# Nanobody side chains at the surface of Hsp15

The target is the heat shock protein Hsp15 from Alphaproteobacteria. The site is a patch of β-strands and adjoining loops, where exposed valines lie among polar and charged side chains.

Target sequence: MDKLRLDKWLWQARFFKTRTLAAKQVSGGQMRVNGDRVAKPAFGVSIDDVLTFVQGRQVRVIRIAALGTRRGPASEAQGLYEDLSPSERAAPAPERVGERPTKKDRRALDALRGD

Starting nanobody: QVQLVESGGGLVQAGGSLRLSCAASGYTDSIDDMGWYRQAPGKERELVAGIFIGFGLTYYADSVKGRFTISRDNAKNTVYLQMNSLKPEDTAVYYCAADRYTRKIKEYWGQGTQVTVSS

Backbone model:
């Protein structure tokens, strides 16, 4: 089973702007892989691993779909995972007059943060 | 397996309060998230509130923020929903849910408890 460092994967997937921020998030103790707390930034992750972690003021639950080879554009990064976070269901997206609907949930948030 | 048992539902007048409890039993050491959903007649089930156990972080639907508070007894796998300033639109069956975020994600649901808020 191919593995990639957790901090590198999080950076490639654009959850954090730098590898240093990703490593700090992992070592800060608010990261779980497959339900187990992980504090080593170098921890090896694989396809189908489920990550639960704090990002800003929210928790993300994601499944790794691909390990990737680089930090590419946001569209490539979004292909690296499946977003399982319950946040889309926390509040129905308000239907704002004249604005883009927020029904794209956490992917829209990820694109804003990762770029 | 995990079993969830809700209690504390009932009939209450608008403006009143109720406290729901959800006790988890069975193999509970790996539960990552517990929360409350509700379903009113003719509507889809919706999130009310939840707590990520390992992180101690709570989240709420906008419709209940400021009125409902979720909490957990750290010595037990029991989650509480304090519902204050109840409105008739809070009338629903309230379900406890628990999630395990392993490689094979598991969801567990209680049987539900009825909350009826009369005007």
């Amino acid at each position: 089973m191919d593995k990639l460092r957790l901090d590198k994967w999080l950076w490639q997937a654009r959850f954090f702007k730098t590898r240093t921020l990703a490593a700090k998030q992992v070592s800060g103790g608010q990261m779980r892989v497959n339900g187990d707390r992980v504090a080593k930034p170098a921890f090896g992750v694989s396809i189908d691993d489920v990550l639960t972690f704090v990002q800003g003021r929210q928790v993300r639950v994601i499944r790794i779909a691909a390990l990737g080879t680089r930090r590419g554009p946001a569209s490539e990064a979004q292909g690296l995972y499946e977003d399982l976070s319950p946040s889309e269901r926390a509040a129905p997206a308000p239907e704002r007059v004249g604005e883009r609907p927020t029904k794209k949930d956490r992917r829209a948030l990820d694109a804003l943060r990762g770029d | 397996q995990v079993q969830l048992v809700e209690s504390g539902g009932g009939l209450v007048q608008a403006g009143g309060s109720l406290r729901l409890s959800c006790a988890a039993s069975g193999y509970t050491d790996s539960i990552d998230d517990m929360g409350w959903y509700r379903q009113a007649p003719g509507k889809e089930r919706e999130l009310v509130a939840g707590i990520f156990i390992g992180f101690g972080l709570t989240y709420y639907a906008d419709s209940v923020k400021g009125r409902f508070t979720i909490s957990r007894d750290n010595a037990k796998n029991t989650v509480y929903l304090q519902m204050n300033s109840l409105k008739p639109e809070d009338t629903a069956v309230y379900y406890c849910a628990a999630d395990r975020y392993t490689r094979k994600i598991k969801e567990y649901w209680g049987q539900g408890t009825q909350v009826t808020v009369s005007s």

Numbering runs sequentially along each chain, with no antibody scheme applied. All structures and binding effects here are computed, and none has been measured. Each candidate is made from the working design, the best so far, and compared with it. Every swap is in the binder.

1. L57P+Y101V changes two loops. In CDR2, L57 rests against target V54 and V59; in CDR3, Y101 leans on target V61 and makes a backbone hydrogen bond with target G35. The pair is expected to weaken the complex greatly, and is dropped. No reliable binding arrangement emerges. Proline may distort CDR2 and valine offers less surface than tyrosine, but their effects cannot be separated.

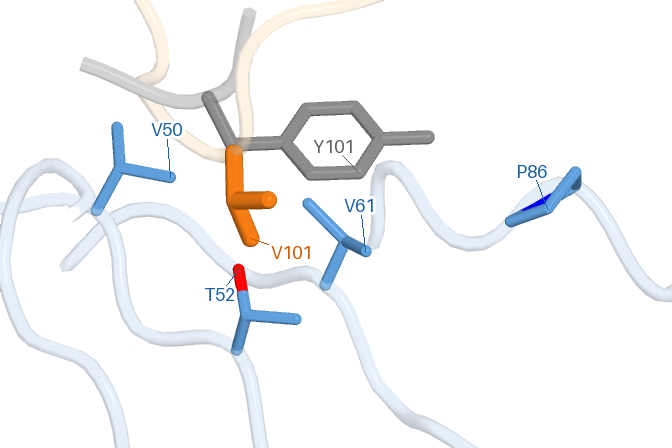
Y101V near target V50, T52, V61 and P86, with the variant laid onto the earlier pose and the old side chain gray, the new one orange and target residues blue. Dashes in these pictures mark polar contacts in a single prediction; the text follows the consensus of the predictions, so the two can differ.

2. L57I alone changes the branching of the side chain lying against target V54 and V59. With this swap, the binder is predicted to bind better, and it becomes the working design. Isoleucine keeps both valines, while the binder settles differently and its R103 gains a backbone hydrogen bond to target R63. The β-branched shape may suit this hydrophobic patch better.

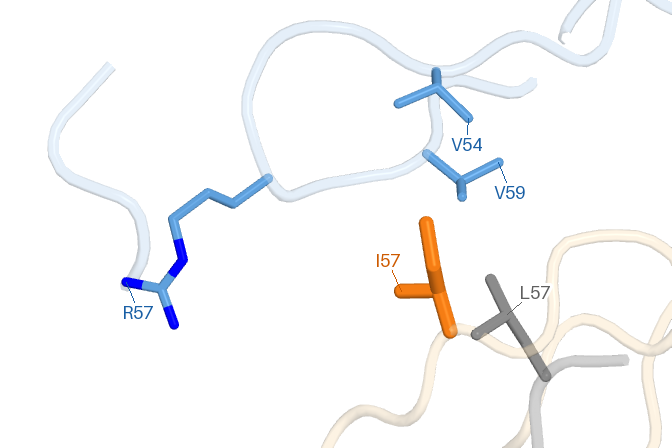
L57I beside target V54, R57 and V59.

3. F55Y adds a hydroxyl to the CDR2 ring that sits among target Q30, R32, T52, V54 and V59. The variant's computed affinity is far lower, so F55 stays. The tyrosine hydrogen-bonds to the backbone of target Q30 and T52, but leaves target R32, and the bond from binder R103 to target R63 disappears. Accommodating the hydroxyl may cost more, in this background, than its bonds return.

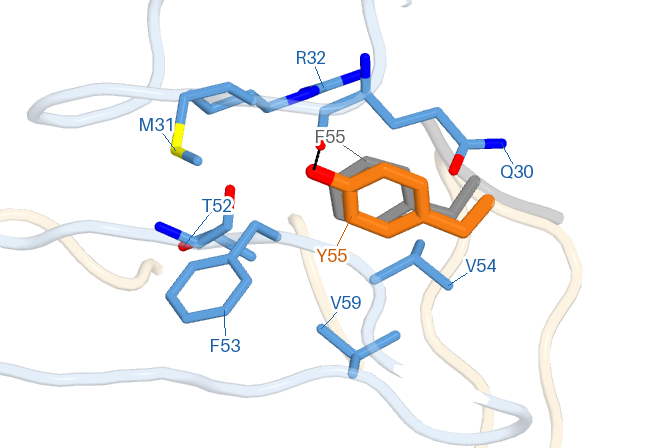
F55Y among target Q30, R32, T52, F53, V54 and V59.

4. I57F+R103N replaces the isoleucine on target V54 and V59, and the CDR3 arginine that touches target N34, D48 and R63 and forms a salt bridge with target D49. Under these swaps, predicted binding is much worse, and neither is kept. The model finds no convincing placement. Asparagine lacks arginine's charge and reach, and phenylalanine may crowd the valines; either could be responsible.

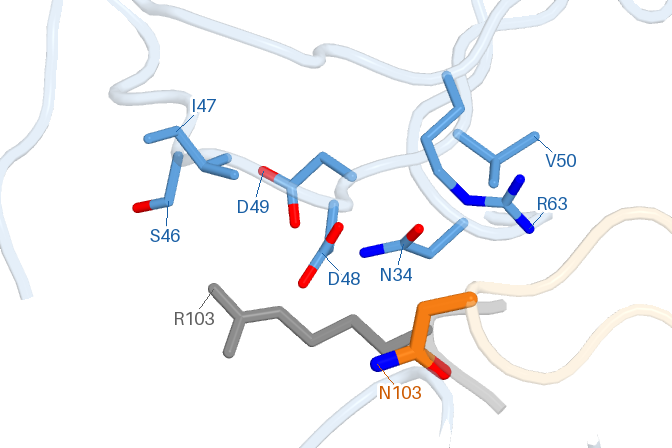
R103N near target N34, I47, D48, D49 and R63.

5. T58S removes a methyl from a CDR2 residue with no lasting target contact. This is expected to strengthen the complex, and S58 joins the working design. Serine also stays clear of the target, but the binder repositions: its F52 gains target T52, while its D32 gives up a salt bridge with target R32. The benefit is probably indirect, perhaps through how CDR2 sits.

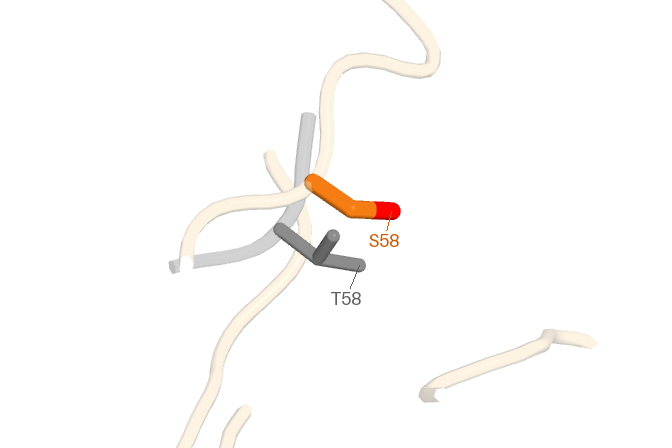
T58S, with no target residue close enough to draw.

6. I57T puts a smaller, polar side chain where isoleucine covers target V54 and V59. If it is made, the binder is predicted to bind far worse, so I57 remains. Threonine reaches target V59 but loses V54. Since it too is β-branched, branching alone seems insufficient; the valines probably need enough nonpolar surface against them.

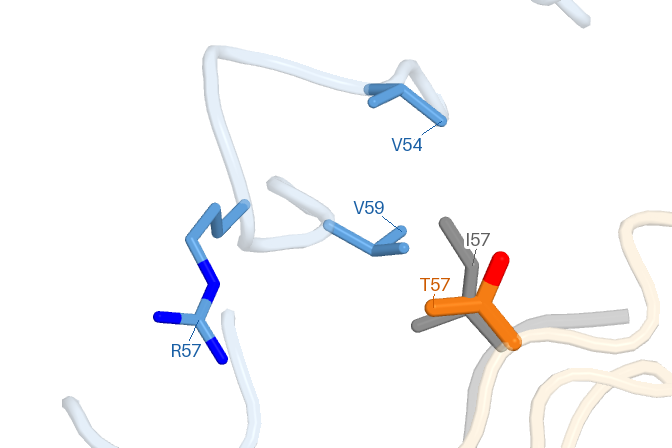
I57T beside target V54, R57 and V59.

7. F52Y+K106R alters the CDR2 ring against target T52, V59, V61 and P86, and a CDR3 lysine that only grazes target G114 and D115. Modelled affinity is much lower, and the candidate is set aside. Tyrosine retains only target V59 and P86, binder I57 slips off target V54, and the arginine finds no regular partner. A hydroxyl in this largely nonpolar spot is the likelier cause, though neither swap is tested alone.

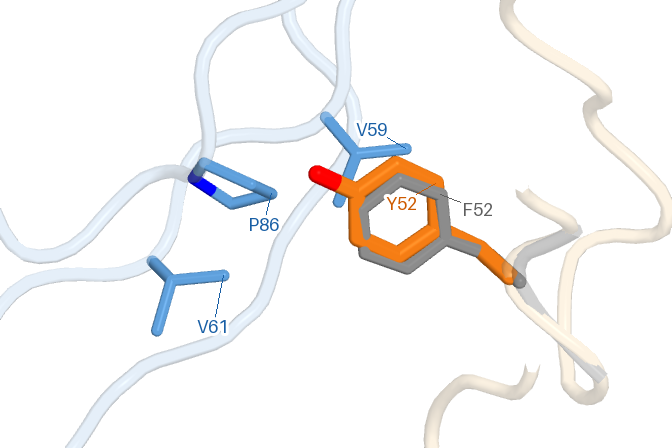
F52Y with target V59, V61 and P86, the old binder laid onto the new pose.

8. D33S+F55Y combines a change to a CDR1 aspartate that brushes target P86 with tyrosine at position 55, where the ring now meets target Q30, R32, T52, F53, V54 and V59. Predicted binding is about the same, and the working design stands. Y55 again bonds to the backbone of target Q30 and T52, and S33 makes no lasting contact. Binder F52 loses target T52 and V61, and binder I57 loses target V54. The contacts do not explain the contrast with candidate 3; D33S may compensate, but S58 is also present now.

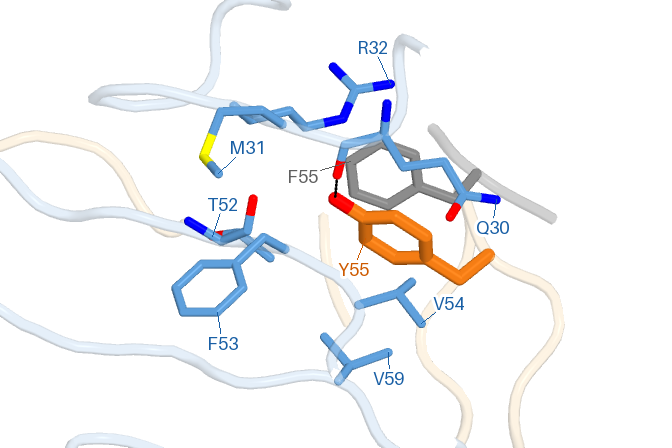
F55Y among target Q30, M31, R32, T52, F53, V54 and V59.

9. R103H+Y108N changes two CDR3 residues. R103 lies along target N34 and D48, makes backbone hydrogen bonds involving target N34 and I47, and pairs with target D49; Y108 has no consistent target contact. The swaps are expected to weaken the complex severely and are discarded. No dependable complex is modelled. Histidine, shorter and mostly neutral, is probably a poor partner for the aspartate, although Y108N may contribute.

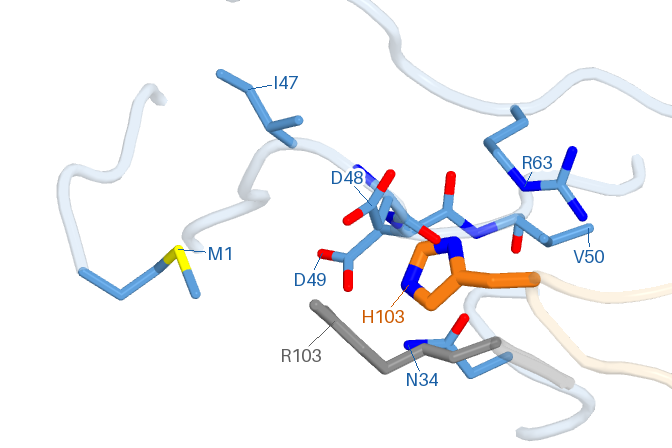
R103H near target N34, I47, D48, D49 and R63, the variant laid onto the earlier pose.

10. G54A+R100H replaces a CDR2 glycine that skims target R32 and a CDR3 arginine with no persistent target contact. With both made, the binder should bind worse according to the model, so neither is retained. Alanine presses against target R32, histidine remains unengaged, and the binder moves. Losing glycine's backbone freedom or arginine's charge could matter, but the contacts do not settle it.

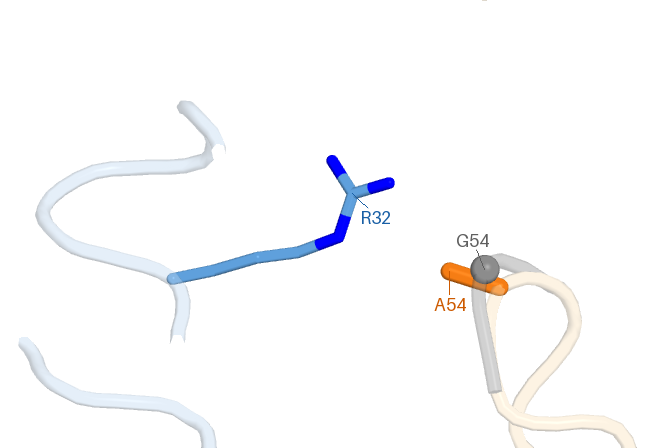
G54A beside target R32.

11. T102S trims a CDR3 threonine in light contact with target N34 and V50. Affinity comes out lower in the prediction, and T102 stays. Serine keeps the same faint contacts, yet binder F55 loses target F53 as the complex adjusts. The methyl may help hold CDR3 in shape, with consequences elsewhere in the interface.

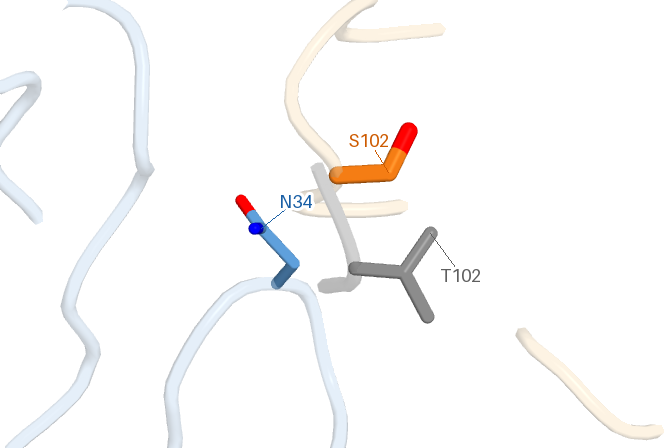
T102S beside target N34.

12. F52I exchanges the ring on target T52, V59, V61 and P86 for an aliphatic side chain. Under this swap, computed binding is far worse, and F52 is kept. The binder has no trustworthy placement. Hydrophobicity alone appears insufficient: together with candidate 7, this suggests a preference for a broad, flat ring without a polar tip.

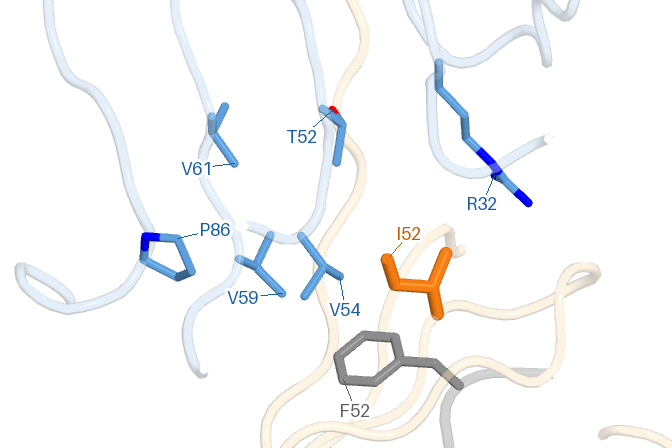
F52I near target T52, V54, V59, V61 and P86.

13. R103Y, on its own, removes the arginine that engages target N34, I47, D48 and D49. It is expected to weaken the complex drastically and is not carried forward. Again no credible docking results. Tyrosine is large and can hydrogen-bond, but has no positive charge for the aspartates. All the replacements tried here point toward a long cationic side chain, and this one isolates the position.

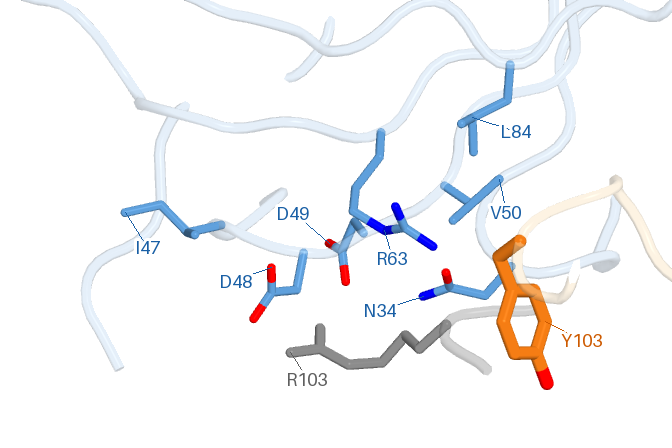
R103Y near target N34, I47, D48, D49 and R63, the variant laid onto the earlier pose.

14. S30I+D99I places isoleucines in CDR1 and CDR3, replacing residues that have no regular contact with the target. With this pair, the binder is predicted to bind better, and both enter the working design. The binder's position changes, but neither isoleucine engages the target, so contacts leave the gain unexplained. Altered loop shape or the loss of a negative charge might help; neither swap can be credited separately.

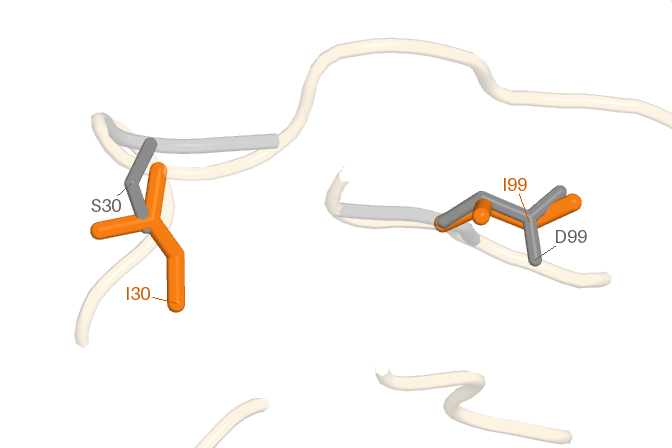
S30I and D99I, with no target residue close enough to draw.

15. Y101N replaces the CDR3 tyrosine that rests on target V61 and bonds, backbone to backbone, with target G35. The variant's modelled affinity is lower, so Y101 remains. Asparagine preserves both interactions and even adds a hydrogen bond to target T52. That bond probably fails to repay the loss of a broad aromatic surface beside the valine.

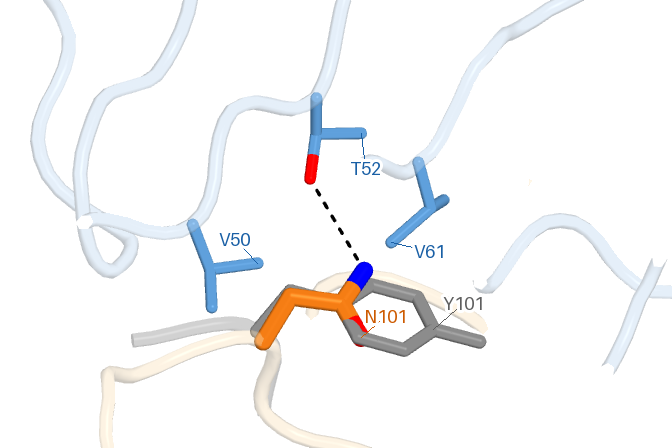
Y101N with target V50, T52 and V61, the old binder laid onto the new pose.

16. F55A removes the ring nestled among target Q30, R32, T52, F53, V54 and V59. Predicted binding is worse, and the swap is dropped. Alanine makes only glancing contact with target Q30, V54 and V59, presumably leaving the space underfilled. The penalty is milder than for F55Y in candidate 3, though on a different background, so size is unlikely to be the only consideration.

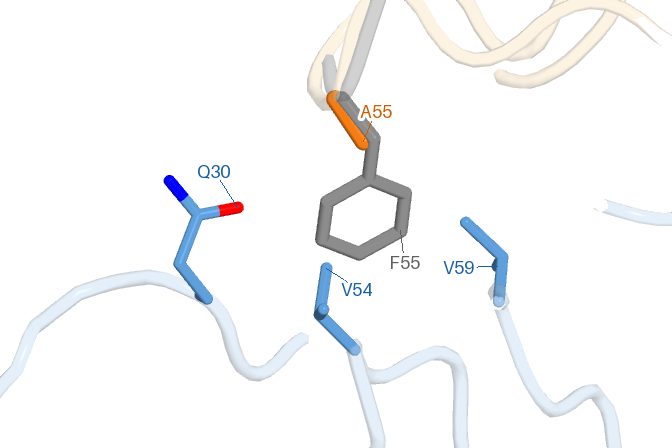
F55A with target Q30, V54 and V59, the old binder laid onto the new pose.

17. Y59D puts a carboxylate in place of the CDR2 ring resting on target P86. This is expected to weaken the complex, and Y59 is retained. Aspartate trades the proline for a salt bridge with target R106, while binder R103 loses its backbone bond to target N34 and its contact with target D48. The new ion pair may draw the binder away from a better fit.

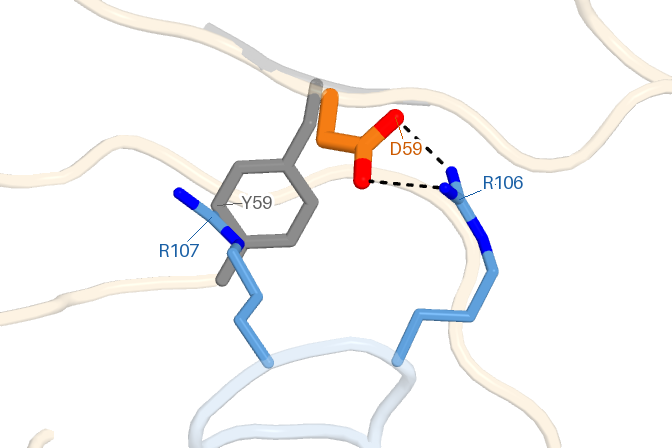
Y59D with target R106 and R107, the old binder laid onto the new pose.

The best design overall is candidate 14, carrying S30I+L57I+T58S+D99I. It is predicted to bind far better than the starting nanobody, and its interface is modelled with confidence.

Final sequence: QVQLVESGGGLVQAGGSLRLSCAASGYTDIIDDMGWYRQAPGKERELVAGIFIGFGISYYADSVKGRFTISRDNAKNTVYLQMNSLKPEDTAVYYCAAIRYTRKIKEYWGQGTQVTVSS

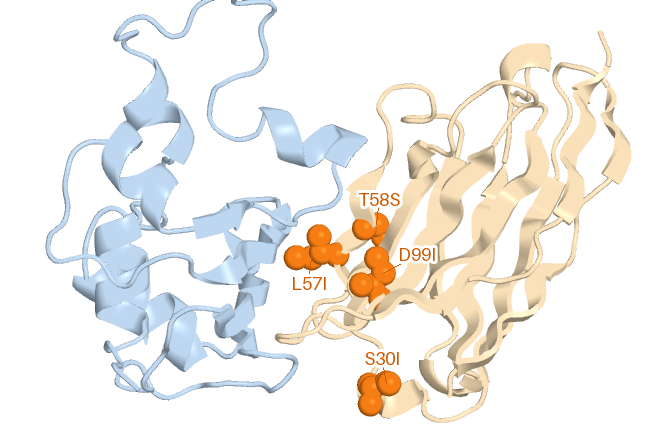
The whole final complex, with the target pale blue, the binder pale orange and side chains that differ from the start as orange spheres.

For this target, the predictions favor a hydrophobic CDR2 face beside a charged CDR3 anchor. In CDR2, they favor phenylalanine at 52 over target T52, V59, V61 and P86, isoleucine at 57 on target V54 and V59, and tyrosine at 59 against target P86. Position 55 prefers a ring between target Q30 and the valines, with phenylalanine the safer choice and tyrosine tolerated in only one of its two settings. In CDR3, they favor tyrosine at 101 beside target V61, threonine at 102 by target N34, and especially arginine at 103 paired with target D49. Binder I105 touches target L84, but is never varied.

Away from direct contact, the predictions favor serine at binder position 58 and the isoleucine pair at 30 and 99. They argue against removing the charge at 103, shrinking the aromatic residues, or making 57 small and polar. A new hydrogen bond or salt bridge is not, by itself, a reason to give up nonpolar contact with this surface.